# Substitutions in a minibinder directed at a DUF6265 protein

The target was a DUF6265 domain-containing protein from Flavobacteriales: MITSCEHKPSLNNYSWMLGDWEFPGKDTLTFETWDRISDTLFEGYNFKVHDSDTMIKEHLWLESRDGKIILSAKVFGHNEDRRIFFDLALKNLKVARFENHNHDFPTVIEYHKTGHHYMEVKVKNEEYGLPPIIMQKLNEKGELE

The starting design was a 79-residue minibinder: MERYGQYGFNKKDKERPMALYYLVNDSGNIERASVTNLKDTDSVSEQYENLTKKELEELLKKLGLDLDDFEFEDFDFSR

Co-folded model of the target and the binder:
Amino acid sequence: MITSCEHKPSLNNYSWMLGDWEFPGKDTLTFETWDRISDTLFEGYNFKVHDSDTMIKEHLWLESRDGKIILSAKVFGHNEDRRIFFDLALKNLKVARFENHNHDFPTVIEYHKTGHHYMEVKVKNEEYGLPPIIMQKLNEKGELE
Amino acid sequence: MERYGQYGFNKKDKERPMALYYLVNDSGNIERASVTNLKDTDSVSEQYENLTKKELEELLKKLGLDLDDFEFEDFDFSR
């Protein structure tokens, strides 16, 4: 018996998310890294650096599986360190919006390419949201592009 | 001077809690800023580039806001 090859959606349309991103604070720098693991898996980390000490805050995944594009996040010290999963609800060339309507907060995580070297992350529900997290891309030397 | 970002929060109007983000460049000027209503779940943040502090104050006044009403902090976020 020959079955047709099932296509997993490629993550190539989200390749603009790959790289090292900085969210600079006054006393603390926050970074978010996104790495290609395969055509169907990007792995990310959000971490802060203070006095040369690195603390990982979140472990992130963008996955193509079971015909879906799924973002998941594990926020260390929160939700008993469980991964919370968000399904792709809207996309275009510059926006990827992920939703989980069974969660209190957030129910929406949205990545928006807002410039050649800028990315905005929105974290919200229907009542309120965090301020937009505006990140700048770093080059290979760890400097802003 | 070091480049840094800073968040300010204005909750003076409980029905319109506002956040202001700005990024100060090495010259002490505002490279980027955004103003957000935290209760507008689908709002598009107002974003501005290459501002003086005076220009930022003027933009806030057009939105009915006063820079002096914001409490600024080194924002730490998580999803």
């Amino acid at each position: 018996m020959i079955t047709s090859c099932e296509h997993k959606p490629s993550l190539n349309n989200y390749s603009w998310m790959l790289g090292d991103w900085e969210f600079p604070g006054k006393d603390t720098l926050t970074f978010e890294t996104w790495d290609r693991i395969s055509d169907t898996l990007f792995e990310g980390y959000n971490f802060k650096v203070h006095d040369s000490d690195t603390m990982i805050k979140e472990h992130l995944w963008l996955e193509s599986r079971d015909g879906k594009i799924i973002l998941s996040a594990k926020v260390f010290g929160h939700n008993e360190d469980r991964r919370i999963f968000f399904d792709l609800a809207l996309k275009n060339l510059k926006v990827a919006r992920f939703e989980n309507h069974n969660h209190d907060f957030p129910t929406v995580i949205e990545y928006h390419k807002t410039g050649h070297h800028y990315m905005e992350v929105k974290v919200k529900n229907e009542e309120y949201g965090l301020p937009p997290i505006i990140m700048q891309k770093l080059n290979e030397k760890g400097e802003l592009e | 001077m070091e480049r840094y970002g800073q968040y300010g929060f204005n909750k003076k109007d409980k029905e319109r809690p506002m956040a202001l983000y700005y990024l100060v460049n090495d010259s002490g000027n505002i490279e980027r800023a955004s103003v957000t209503n935290l209760k507008d779940t689908d709002s598009v943040s107002e974003q501005y580039e290459n501002l003086t502090k005076k220009e930022l104050e003027e933009l806030l006044k057009k939105l009915g806001l006063d820079l002096d009403d914001f409490e600024f902090e080194d924002f730490d976020f998580s999803r």

In the starting model, the binder's strands lay against target Phe23, Tyr118, Pro131 and Ile134, while its C-terminal tail reached target Lys48, Lys57 and Glu58. All structures were computed, so every binding effect should be read as a prediction, not a measurement. Each trial was compared with the parent sequence, the best design up to that point.

## The third strand and the tail

The predicted effect of R32Y+S78T on binding was about neutral. Binder Tyr32 rested on target Tyr118 and Ile134, as arginine had, while Thr78 lay closer than serine to target Glu58 and Val75. The parent sequence was retained.

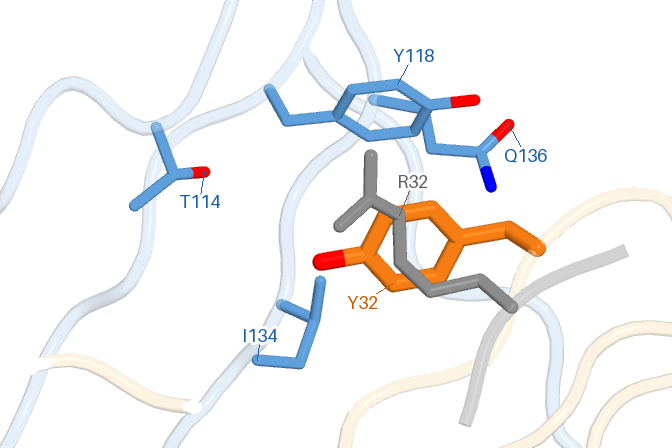
R32Y near target Thr114, Tyr118, Ile134 and Gln136, with the old side chain gray, the new one orange and target residues blue. Here and below, any dashes link polar atoms that lie close in one sampled model; the discussion ignores those that don't recur across predictions.

For R32Y+D76E, the direction of predicted binding was upward, and this design became the parent sequence. Binder Tyr32 again met target Tyr118 and Ile134, and Glu76 preserved aspartate's salt bridges to target Lys48 and Lys57. Binder Phe77 gained target Val121 and Val123 but left Thr30. The longer acid may have reseated the tail, although neither substitution was tested alone.

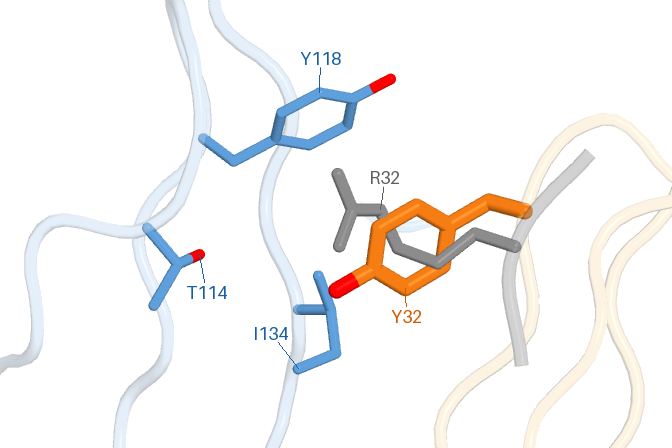
R32Y beside target Thr114, Tyr118 and Ile134.

## The first and second strands

Q6Y produced weaker predicted binding. Binder Gln6 had only grazed target Lys26, whereas tyrosine lay against it. The contacts did not explain the decline.

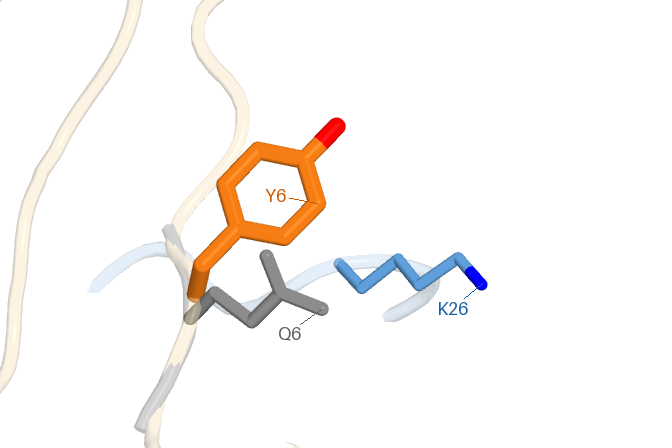
Q6Y beside target Lys26.

With Y21F introduced, predicted affinity rose, and the substitution was carried forward. Binder Tyr21 had touched target Phe23 and hydrogen-bonded to the backbone of Pro24. Phenylalanine gave up that bond but nestled against target Phe23, Pro24 and Ile134, while binder Tyr32 gained a hydrogen bond to target Thr114. Removing the hydroxyl probably let the ring fit this nonpolar patch better.

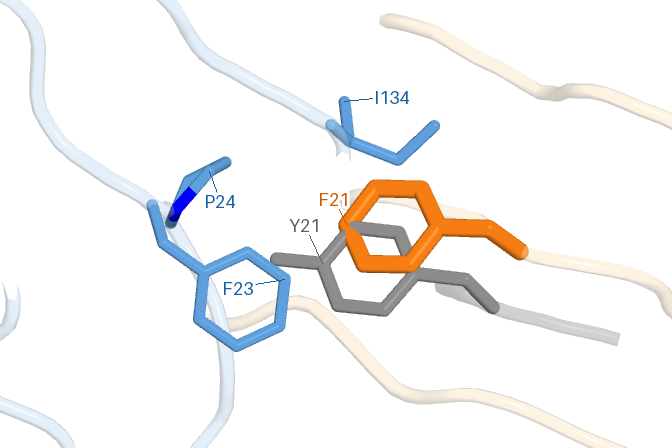
Y21F among target Phe23, Pro24 and Ile134.

G5Y+S34K pushed predicted binding downward. Binder Tyr5 touched target Pro24 and Gln136 but lacked glycine's backbone hydrogen bonds to Pro24 and Lys26. Binder Lys34 replaced serine's hydrogen bond to target Glu120 with a salt bridge. The lost backbone pairing may have outweighed the new charge pair, but the two effects could not be separated.

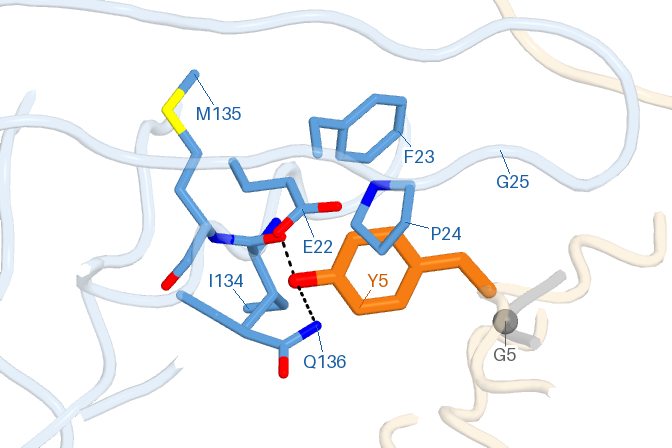
G5Y near target Phe23, Pro24, Gly25 and Gln136.

## Contacts around target Tyr118 and Glu120

The modelled effect of Q47G was strongly unfavorable for binding. Binder Gln47 had lain against target Thr114 and Glu120 and hydrogen-bonded to the latter; glycine scarcely reached Thr114. Glycine also tends to destabilize strands, which may have added to the cost.

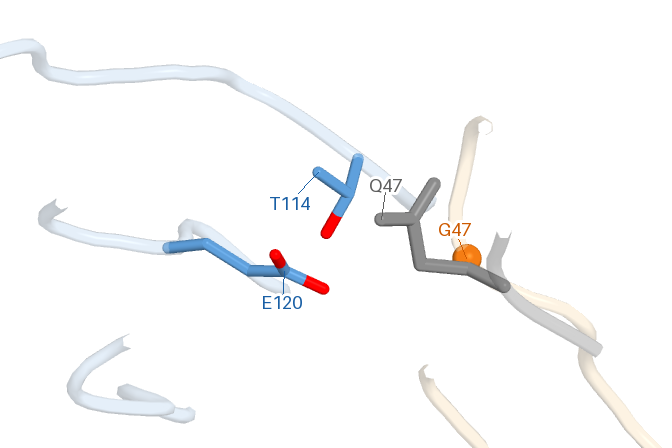
Q47G beside target Thr114 and Glu120.

For E31K, the direction of computed binding was sharply downward. Binder Glu31 had hydrogen-bonded to target Tyr118 and Gln136, which lysine merely brushed. A carboxylate can accept hydrogen bonds from both side chains, whereas lysine's ammonium group can only donate them, a likely reason for the loss.

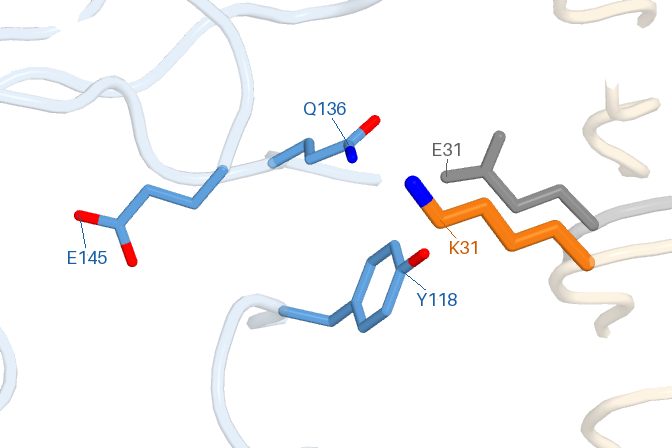
E31K near target Tyr118, Gln136 and Glu145.

## The C-terminus

S78N+R79K produced much weaker predicted binding. Binder residue 78 was marginal as either serine or asparagine. Binder Arg79, however, had formed salt bridges with target Glu32 and Glu58, hydrogen-bonded to Tyr111 and lain against Leu60 and Ile109. Lysine kept only a contact with Glu58, suggesting that positive charge could not replace the broad guanidinium group, though this substitution was not isolated.

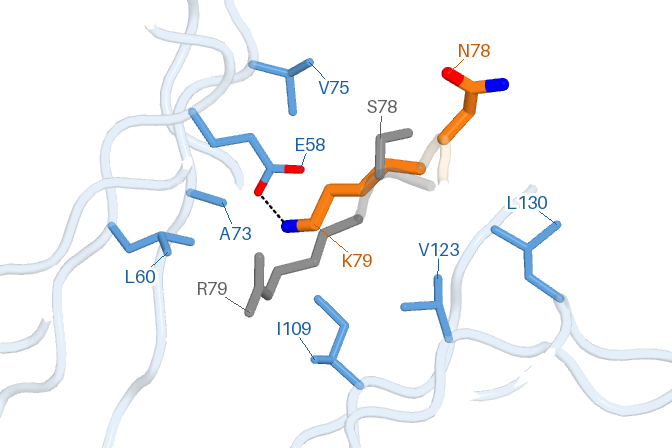
S78N+R79K near target Glu58, Leu60, Val75, Ile109 and Leu130.

## The strands and the central loop

With Y32L introduced, predicted affinity fell steeply. In the parent sequence, binder Tyr32 both covered target Tyr118 and Ile134 and hydrogen-bonded to Thr114 and Glu120. Leucine retained only Tyr118, and binder Ser34 and Gln47 lost their bonds to target Glu120. Tyrosine's hydroxyl therefore appeared to support a wider polar network.

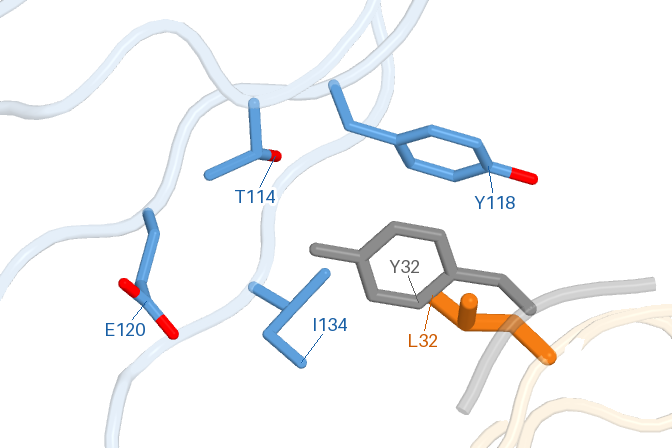
Y32L among target Thr114, Tyr118, Glu120 and Ile134.

T41D+V44L pushed predicted binding far downward. Binder Asp41 formed a salt bridge with target Lys124, but lost threonine's backbone hydrogen bond to that residue and its contact with Tyr128. Binder Leu44 reached target His112, which valine had hardly met. Backbone bonds from binder Gly5 also disappeared, hinting at a broader shift that could not be assigned to either substitution.

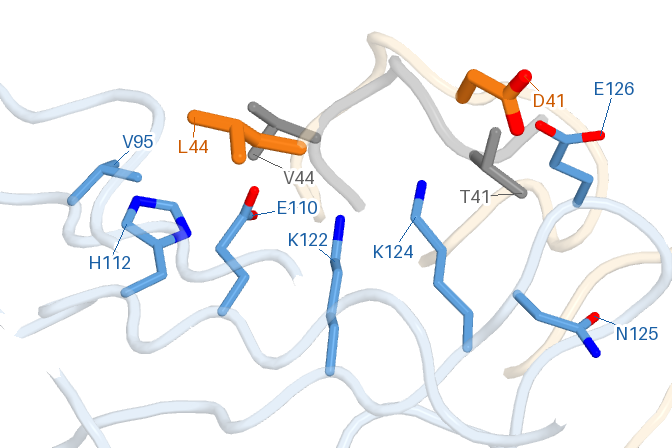
T41D+V44L near target His112, Lys122, Lys124 and Asn125.

The predicted effect of F9K was roughly neutral, and the parent sequence stood. Binder Lys9 leaned on target Pro131 as phenylalanine had, its aliphatic stem apparently sufficing in place of a ring.

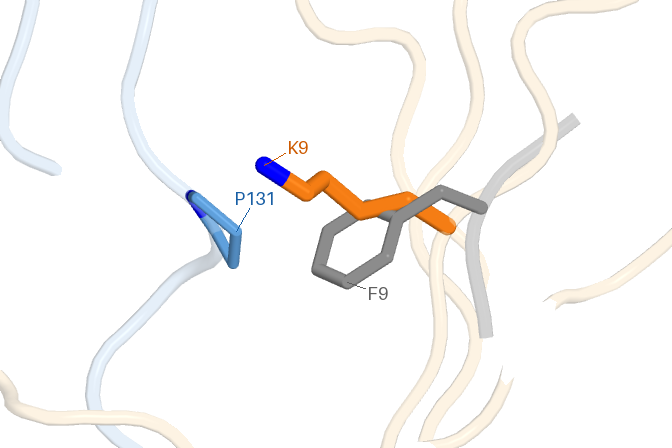
F9K beside target Pro131.

For F21K+Y32W, the direction of predicted binding was steeply downward. No reliable bound arrangement emerged, so new contacts could not be read. Binder Lys21 plausibly brought charge to a nonpolar patch, and Trp32 lacked the hydroxyl that had served target Thr114 and Glu120; either could have been responsible.

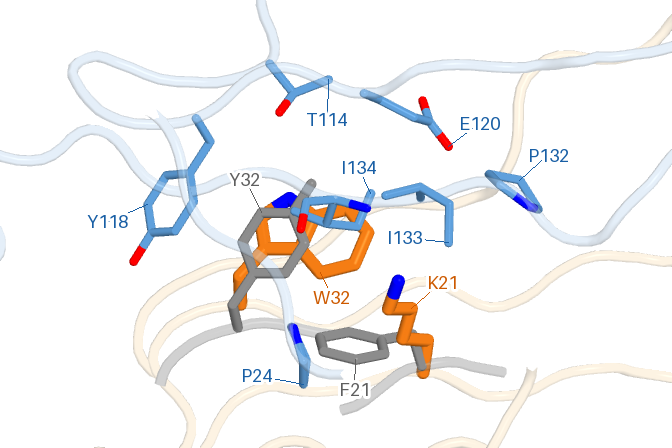
F21K+Y32W near target Pro24, Tyr118, Glu120 and Ile134.

## The tail and the aromatic contacts

E76G+F77L produced far weaker modelled binding. Binder Gly76 forfeited the salt bridges to target Lys48 and Lys57. Binder Leu77 kept target Ile133, but lost phenylalanine's contacts with Phe23 and Thr30 and its backbone hydrogen bond to Lys57. Charge pairing and nonpolar contact were thus reduced together, leaving their shares unknown.

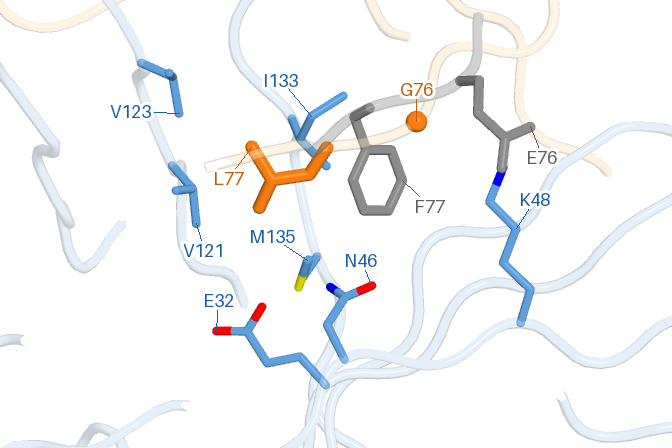
E76G+F77L near target Lys48, Val121, Ile133 and Met135.

With Y32N+S78Y introduced, predicted affinity fell sharply. Binder Asn32 lost tyrosine's hydrogen bonds and only skimmed target Tyr118 and Ile134, presumably being too short. Binder Tyr78 reached target Lys57 and Val75 more fully than serine had. The losses at position 32 echoed Y32L, although Tyr78 may also have contributed.

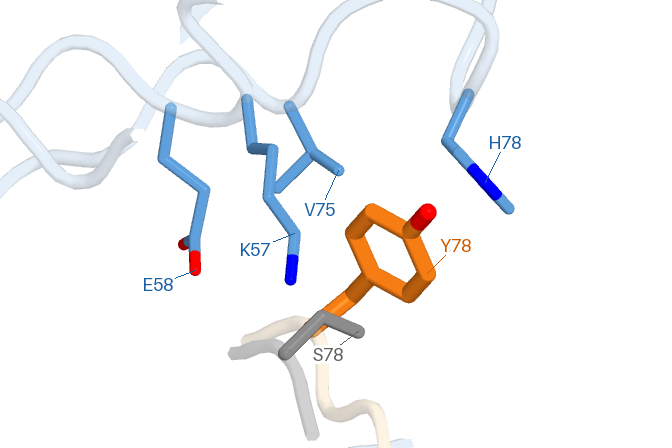
S78Y near target Lys57, Glu58 and Val75.

F21W pushed computed binding strongly downward. Binder Trp21 kept target Phe23 and Ile134 but lost Pro24, and binder Tyr32 lost its bond to target Glu120. The larger ring probably displaced its neighbors; as with tyrosine, being aromatic was not enough to match phenylalanine.

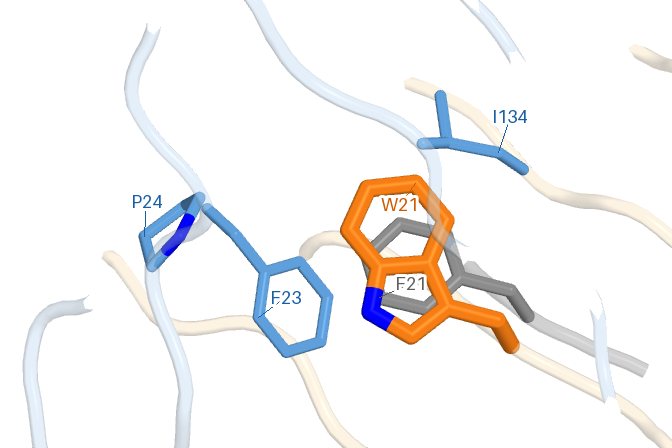
F21W among target Phe23, Pro24 and Ile134.

The predicted effect of L38M+F77Y was highly unfavorable. Binder Met38 still touched target Pro131 but lacked leucine's backbone hydrogen bond to Gly129. Binder Tyr77 kept phenylalanine's contacts and added a hydrogen bond to target Asn46. The lost backbone pairing or the cost of burying a hydroxyl may have dominated; the trial did not distinguish them.

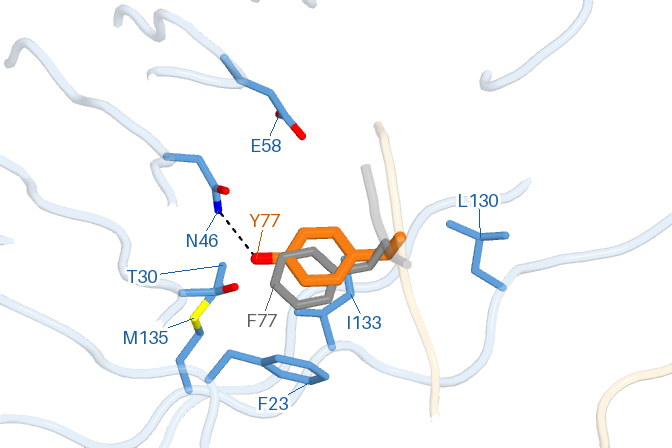
F77Y near target Phe23, Thr30, Asn46 and Ile133.

## The surface around target Tyr118

For Y32M, the direction of predicted binding was markedly downward. Binder Met32 held target Ile134 but lost Tyr118 and the hydrogen bonds to Thr114 and Glu120. Like leucine, it seemed to supply only part of tyrosine's nonpolar contact and none of its polar role.

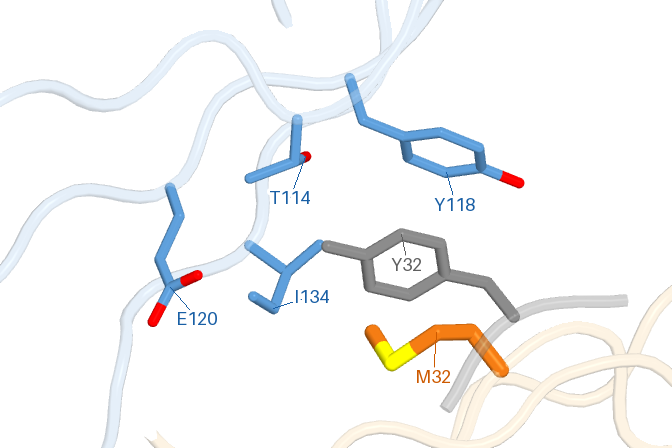
Y32M among target Thr114, Tyr118, Glu120 and Ile134.

L23R produced much weaker predicted binding. Binder Leu23 had lain against target Pro24 and Tyr118. Arginine kept Pro24, left Tyr118, reached Leu144 and hydrogen-bonded to Gln136, while binder Arg3 lost its own bond to that glutamine. The new side chain may simply have displaced an existing partner while sacrificing nonpolar contact.

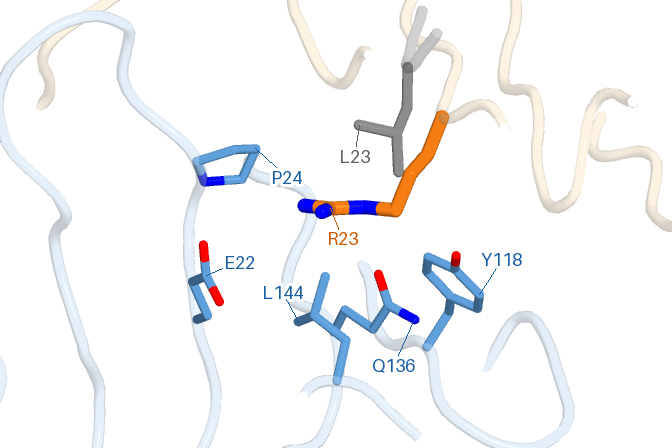
L23R near target Pro24, Tyr118, Gln136 and Leu144.

## What the target wants from a binder

The best design carried Y21F+R32Y+D76E. It was predicted to bind far better than the starting design, with a confidently modelled interface: MERYGQYGFNKKDKERPMALFYLVNDSGNIEYASVTNLKDTDSVSEQYENLTKKELEELLKKLGLDLDDFEFEDFEFSR

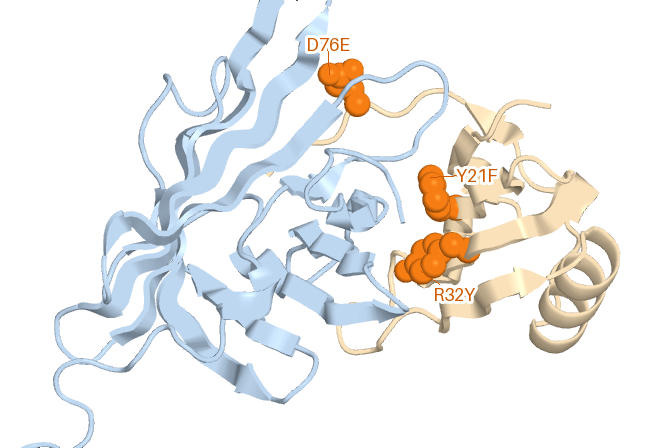
The final complex, with the target pale blue, the binder pale orange and side chains that differ from the start as orange spheres.

On the binder's strands, the predictions favored phenylalanine at 21 against target Phe23, Pro24 and Ile134, with leucine at 23 beside it. They favored tyrosine at 32, whose ring covered target Tyr118 and Ile134 while its hydroxyl reached Thr114 and Glu120. Binder Glu31 supplied a hydrogen-bond acceptor for target Tyr118 and Gln136, and binder Gln47 a polar partner for target Glu120. Position 9 tolerated lysine.

On evidence from paired substitutions, the predictions favored a binder tail with an acid at 76 for target Lys48 and Lys57, phenylalanine at 77 for Phe23 and Ile133, and arginine at 79 for Glu32 and Glu58. Similar evidence supported keeping the backbone hydrogen bonds of binder Gly5, Leu38 and Thr41.

The predictions disfavored extra bulk at binder position 21, tyrosine at 6, positive charge at 23 or 31, aliphatic side chains at 32 and glycine at 47. New salt bridges or hydrogen bonds generally brought no predicted benefit when established contacts were lost with them.